Scientist: The target is a DUF4154 domain-containing protein from Aliivibrio, possibly just one domain of it.

Target sequence: MHKLWVCFVFAFSLFMTSFTLQANESDVKDHNLKAVYLFRFAFLTNWNEFIPTDKRYNFCAESLSDVSNTLKKLIDTKPDNATFIAFNVSQSSELSRCHIVYTIQKDPQKIAMLKKQMPHALLVGEGKEFIQAGGMIAFIKRNNRIKPLINIEQVTLAGLSLRSQLLSVSDIVKEETR

Starting binder sequence: QDASDRFEEMADQLYEAMDEVEKKDKSGGKKGDESASEKIEMKLLERALDILDNVLEKVDEEEEEKEEEEEEEEEE

Co-folded model of the target and the binder:
């Protein structure tokens, strides 16, 4: 906490306090939007033969974070459509049931392990590094706002596709950067 | 251009709704009632879902319009 300790350098402390306060507000709004996006991703995905027979999607999250806690609260109000599963990377038997997976991992080896354990799940993570590591959808910031970044090839390799509505409001990974 | 405008509209509505909830909490809800704060959070989440759905509906309508324009150009 960089608040309010110095009379004379008061202006510097206020400057740091302002950044901290704005970051806290942004973090609250960000994790709410990420939870909303995560929930809607299941219904904006063409699951093909991997669609759940009871039409209830398993939302799996690696750890108890602000995003996963918010997602759980949202899912608990919609028990006919969704189930929340907290998982550990070492738990292989529960992972095969996951449809949407939210993880903070950015290590390519760990992401490759998740993809082996859940070859037809939609893997969602944070930042461009998650996409570069083999992830499918990542939350990024554009103008201080949350936006999805999507690698369509990785989604297709999982046997899935995404509806055009989601693609139209997202950034798409392209090979044209030179 | 249209996709960029749709994203900005969605973001403006979502962040504005969150600001409104925060303002009401400061002015009306001074009590540290966890139940009241949770109800506000759930209202925000439901509003965010509605906003996202509305933006996605507009995308569908605009894509249909573009497809019609492309068909007309191909006929020439």
């Amino acid at each position: 906490m960089h608040k309010l300790w110095v009379c004379f350098v008061f202006a510097f402390s206020l400057f740091m306090t302002s950044f901290t306060l704005q970051a806290n507000e942004s973090d609250v709004k960000d994790h709410n939007l990420k939870a909303v996006y995560l929930f809607r991703f299941a219904f904006l995905t063409n699951w093909n033969e991997f669609i759940p027979t009871d039409k209830r999607y398993n939302f799996c999250a690696e750890s108890l974070s602000d995003v996963s806690n918010t997602l759980k609260k949202l899912i608990d109000t919609k028990p006919d459509n969704a189930t929340f599963i907290a998982f550990n990377v070492s738990q292989s038997s529960e992972l095969s049931r996951c449809h949407i997976v939210y993880t903070i991992q950015k290590d390519p080896q760990k992401i490759a392990m998740l993809k082996k354990q859940m070859p037809h799940a939609l893997l969602v993570g944070e930042g461009k590094e998650f996409i570069q590591a083999g992830g499918m959808i990542a939350f990024i910031k554009r103008n201080n706002r949350i936006k999805p970044l999507i690698n369509i090839e990785q989604v297709t390799l999982a046997g899935l596709s995404l509806r055009s509505q989601l693609l139209s409001v997202s950034d798409i990974v392209k090979e044209e950067t030179r | 251009q249209d996709a960029s405008d749709r994203f900005e509209e969605m973001a403006d509505q979502l962040y504005e709704a969150m600001d409104e909830v925060e303002k009401k909490d400061k002015s009306g809800g001074k009590k540290g009632d966890e139940s009241a704060s949770e109800k506000i959070e759930m209202k925000l989440l439901e509003r965010a879902l509605d906003i996202l759905d509305n933006v996605l509906e507009k995308v569908d309508e605009e894509e249909e319009e573009k497809e019609e324009e492309e068909e007309e150009e191909e006929e020439e």

Colleague: Every structure and every effect on binding we discuss is a computational prediction, not a measurement.

Scientist: What happens with Leu49Phe in the binder?

Colleague: It is predicted to diminish binding. Leu49, on the binder's second helix, rests against the target's Val36, Arg40 and Leu74. Phenylalanine is also hydrophobic, but its rigid ring may be too bulky for that space. This is only an inference, because the variant has no reliable bound structure. Leucine stays.

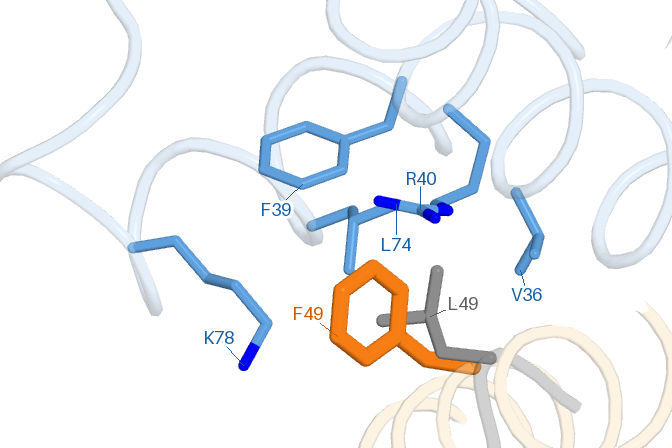
Leu49Phe near the target's Val36, Phe39, Arg40, Leu74 and Lys78, with the old side chain in gray, the new one in orange and target residues in blue. Here and below, any dashes link polar atoms that lie close in one sampled model; the text counts only contacts that most of the models share.

Scientist: What about Met10Gly, on the first helix?

Colleague: That is predicted to be harmless, though no gain. Met10 only grazes the target's Tyr37, so removing its side chain may cost little. The variant's placement is uncertain, and the starting design stands.

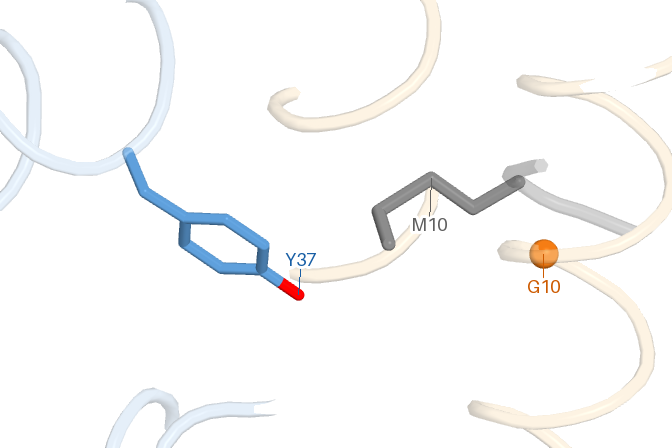
Met10Gly beside the target's Tyr37.

Scientist: And Met18Gln?

Colleague: It comes out about level in the prediction. Met18 lies against the target's Lys29 and Leu33. Glutamine has a similar reach with a polar tip, so it might cover some of the same surface, but its contacts can't be read with confidence. It isn't kept.

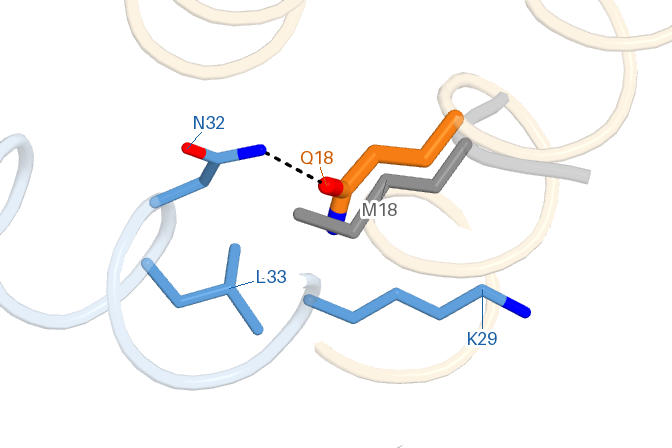
Met18Gln with the target's Lys29, Asn32 and Leu33.

Scientist: How does Phe7Tyr fare?

Colleague: Predicted binding hardly moves, so phenylalanine remains. Phe7, early in the first helix, sits on Ile146 and Lys147 in a strand of the target. Tyrosine keeps the ring and adds a hydroxyl, which could preserve that packing, though the model leaves the bound arrangement unsettled.

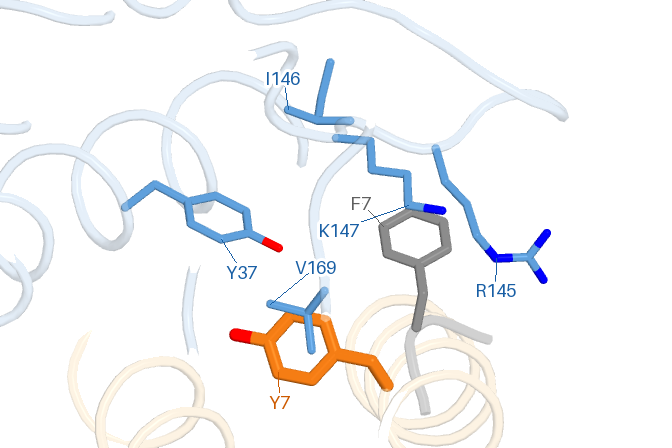
Phe7Tyr among the target's Tyr37, Arg145, Ile146, Lys147 and Val169.

Scientist: Suppose we take Phe7His + Glu22Lys.

Colleague: The pair is predicted to be neutral and is set aside. Histidine offers the target's Ile146 and Lys147 a smaller, more polar ring. Lysine removes the binder's negative charge near the target's Glu25, but brings a positive one toward the target's Lys29. Gains and losses could cancel, but there is no dependable structure to show it.

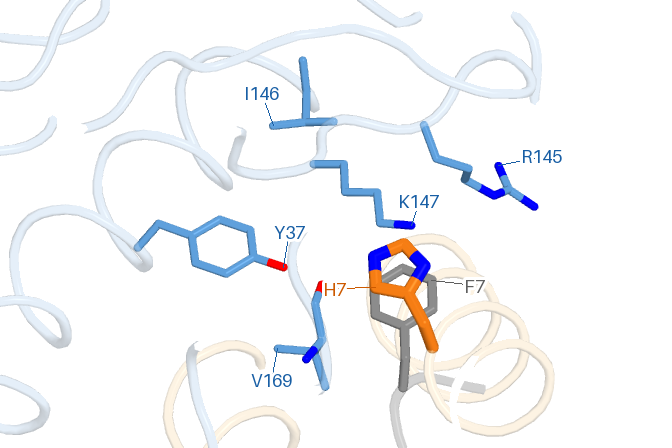
Phe7His, from Phe7His + Glu22Lys, near the target's Tyr37, Arg145, Ile146, Lys147 and Val169.

Scientist: What does Ala3Lys + Met18Tyr do?

Colleague: It comes out neither ahead nor behind in the prediction, and neither mutation is kept. The binder's Ala3 just brushes the target's Ser168, while tyrosine replaces the methionine lying on the target's Lys29 and Leu33. The new contacts are uncertain. Taken with the glutamine result, this suggests position 18 is fairly tolerant.

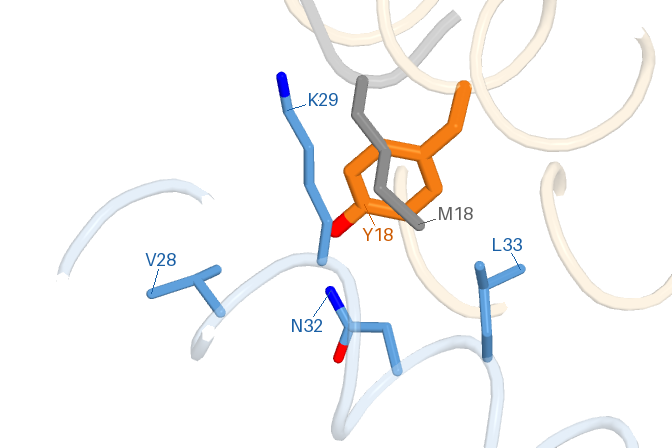
Met18Tyr, with the variant laid onto the earlier design's pose, beside the target's Val28, Lys29, Asn32 and Leu33.

Scientist: And Glu46Asp, on the second helix?

Colleague: It is predicted to be harmless, with no advantage. Glu46 has no lasting contact with the target, and the shorter aspartate only skims the target's Lys78. Keeping the same charge at a peripheral position plausibly changes little. The starting sequence is still the best design so far.

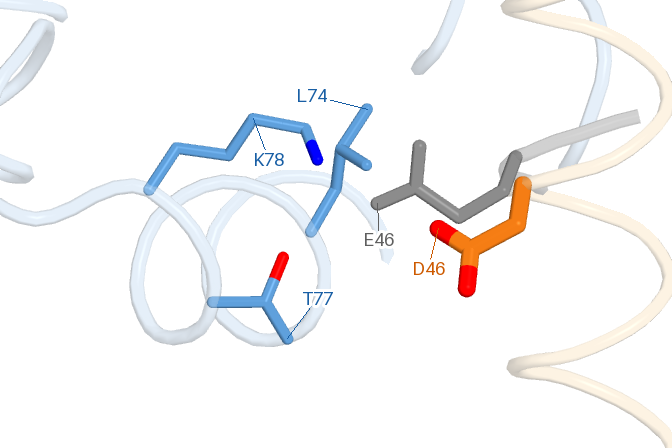
Glu46Asp near the target's Leu74, Thr77 and Lys78.

Scientist: What about Glu63Leu?

Colleague: That is predicted to boost binding, and it becomes the best design so far. Glu63, farther along the second helix, hydrogen-bonds to the target's Ser164 and Ser168. Leucine gives up those bonds and packs against Ser164. Exposed hydrogen bonds compete with water, so they may be worth less than a nonpolar contact here, and leucine also suits a helix. Elsewhere, the binder's Glu8 gains a hydrogen bond to the target's Asn143, while the binder's Met18 loses contact with the target's Leu33.

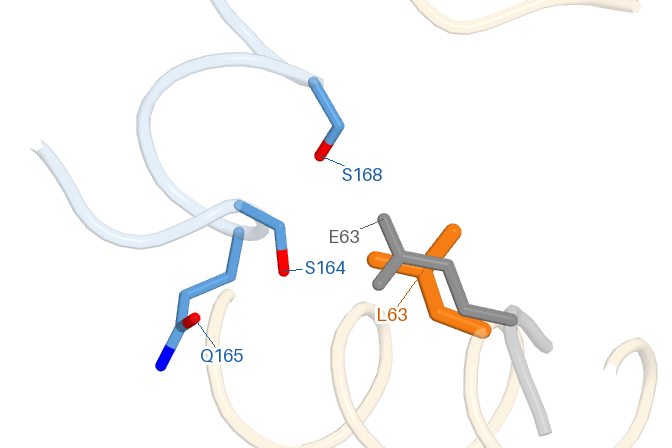
Glu63Leu with the target's Ser164, Gln165 and Ser168.

Scientist: Building on that, what happens with Asp19Ser + Leu49Asp?

Colleague: The variant comes out far behind in the prediction and is dropped. The binder's Asp19 forms a salt bridge with the target's Lys29, which uncharged serine cannot replace. The binder's Leu49 nestles among the target's Val36, Phe39, Arg40 and Leu74, mostly nonpolar surroundings for an aspartate. Either change could hurt, and the modelled complex is too uncertain to separate them.

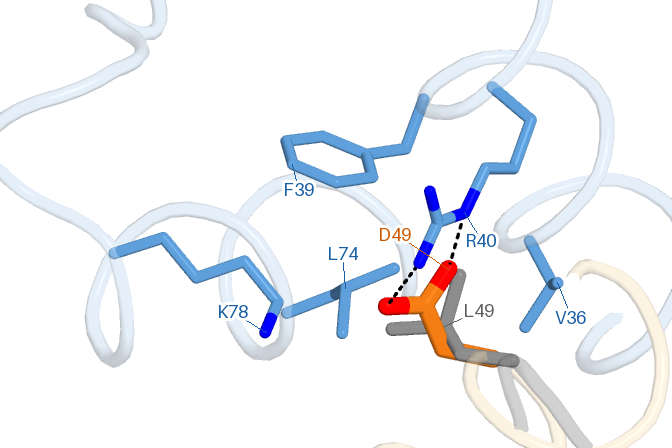
Leu49Asp, from Asp19Ser + Leu49Asp, among the target's Val36, Phe39, Arg40, Leu74 and Lys78.

Scientist: And Leu49Asp alone?

Colleague: It is predicted to be harmful, though less so than the pair, and Leu49 stays. No trustworthy placement emerges, but in this design aspartate apparently cannot make up for leucine's packing around the target's Val36 and Leu74. The larger loss with the pair hints that the salt bridge from the binder's Asp19 matters too.

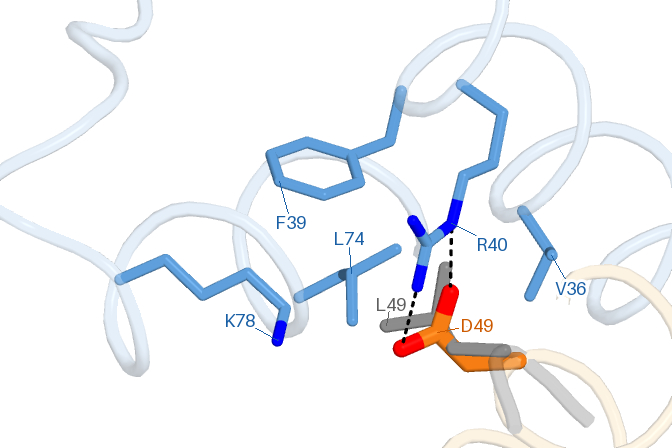
Leu49Asp on its own, with the target's Val36, Phe39, Arg40, Leu74 and Lys78.

Scientist: How does Glu22Leu do?

Colleague: It is predicted to boost binding greatly, and is carried forward along with Leu63. Glu22, on the first helix, holds a negative charge close to the target's Glu25. Leucine removes that repulsion and lies against the target's Lys29, whose side chain is nonpolar for much of its length. Lysine at 22 also removed the negative charge without a gain, so the packing may matter, although Phe7His clouds that comparison.

Other contacts shift as well. The binder's Glu8 gains a salt bridge to the target's Arg145, its Met18 returns to the target's Leu33, and its Glu41 hydrogen-bonds to the target's Thr70. In exchange, the binder's Tyr15 loses its hydrogen bond to the target's Asp30, and its Met42 and Leu49 pull away from the target's Lys73 and Leu74, respectively.

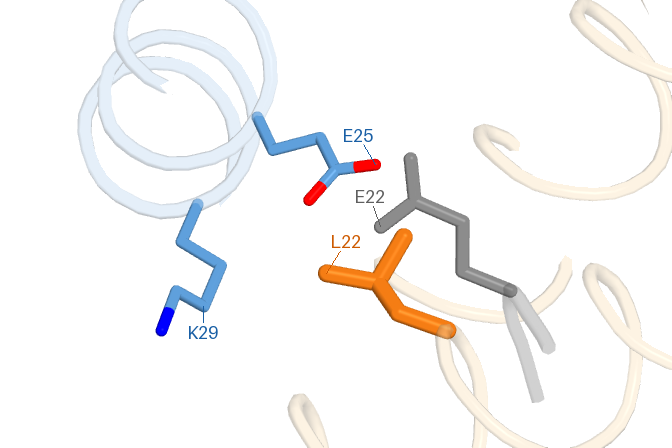
Glu22Leu beside the target's Glu25 and Lys29.

Scientist: What is the effect of Leu14Ile + Leu56Asp?

Colleague: Together they are predicted to be very harmful, so both leucines remain. The binder's Leu14 rests on the target's Leu33, and isoleucine branches closer to the backbone, which changes the fit. The binder's Leu56 covers the target's Leu44, Gln165 and Val169, where aspartate would put a charge against largely hydrophobic surface. That looks the likelier cause, but neither mutation is isolated and the variant's position on the target is unclear.

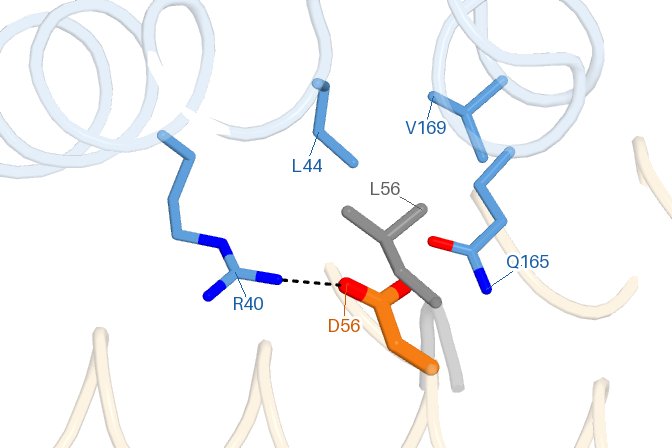
Leu56Asp, from Leu14Ile + Leu56Asp, near the target's Arg40, Leu44, Gln165 and Val169.

Scientist: And Ser4Arg + Asp53Glu?

Colleague: This variant comes out ahead in the prediction and is now the best design so far. The contacts don't explain why. The binder's position 4 has no consistent target contact as serine or arginine, and its position 53 both packs and forms a salt bridge with the target's Arg40 before and after. Glutamate's extra reach could help, and both new residues favor helices more than the old ones, but neither can take the credit alone.

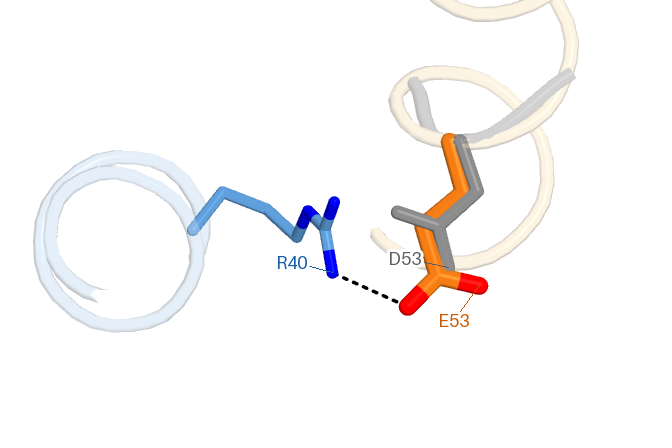
Asp53Glu, from Ser4Arg + Asp53Glu, with the target's Arg40.

Scientist: What about Glu8Asp + Leu56Phe?

Colleague: That pair is predicted to diminish binding and isn't kept. In this design the binder's Glu8 only brushes the target's Arg142, Asn143 and Arg145, and aspartate retains just the light touch on Arg145. Phenylalanine at 56 keeps leucine's contacts with the target's Leu44, Gln165 and Val169 and adds Leu166. So touching more of the target doesn't guarantee a gain. The ring may crowd the site, or the shorter acid may be responsible.

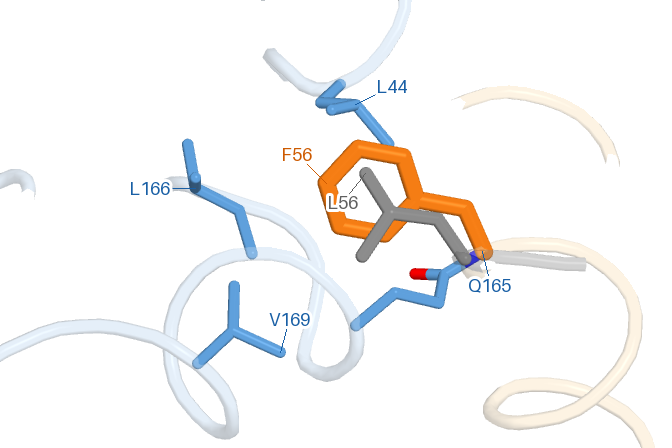
Leu56Phe, from Glu8Asp + Leu56Phe, among the target's Leu44, Gln165, Leu166 and Val169.

Scientist: What does Leu49Asp do in the best design so far?

Colleague: Here it is predicted to be harmless, though without a gain, so leucine stays. Leu49 now packs against the target's Val36, Phe39 and Arg40. Aspartate keeps the Val36 contact and forms salt bridges with the target's Arg40 and Lys78, which may repay the lost packing. The same mutation was predicted to be harmful before Leu22, Arg4 and Glu53 entered the binder, so its effect seems to depend on the rest of the design.

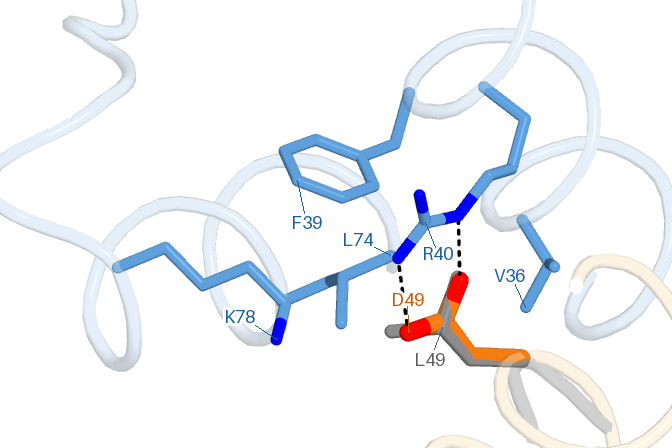
Leu49Asp in the design carrying Arg4, Leu22, Glu53 and Leu63, with the target's Val36, Phe39, Arg40, Leu74 and Lys78.

Scientist: Which design is best overall?

Colleague: The one with Ser4Arg + Glu22Leu + Asp53Glu + Glu63Leu. It comes out far ahead of the start in the prediction, and its interface is modelled with confidence.

Final binder sequence: QDARDRFEEMADQLYEAMDEVLKKDKSGGKKGDESASEKIEMKLLERALDILENVLEKVDEELEEKEEEEEEEEEE

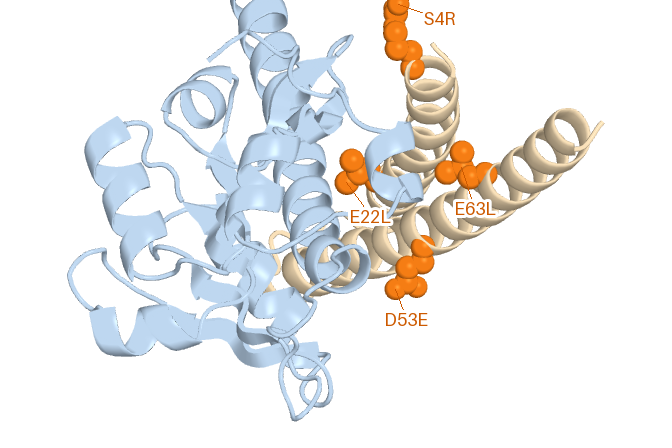
The whole final complex, with the target in pale blue, the binder in pale orange and the side chains that differ from the start as orange spheres.

Scientist: So what does this target want from a binder?

Colleague: The predictions favor two helices with hydrophobic contact faces and well-placed acids alongside. On the binder's first helix, a ring at 7 covers the target's Ile146 and Lys147, while Leu14, Tyr15 and the more tolerant Met18 gather around the target's Leu33. On the second, leucines at 45, 49, 52 and 56 run across the target's Asn32, Val36, Tyr37, Arg40, Leu44 and Val169. The binder's Asp12, Asp19, Glu41 and Glu53 pair with the target's Arg145, Lys29, Lys73 and Arg40, respectively.

The clearest predicted gains come from leucine at binder positions 22 and 63, against the target's Lys29 and Ser164. The predictions argue against an acid beside the target's Glu25 and against phenylalanine at binder position 49, where aspartate is at best neutral. More tentatively, since those mutations came in pairs, they favor keeping the binder's Asp19 and avoiding either an acid or a bulky ring at 56.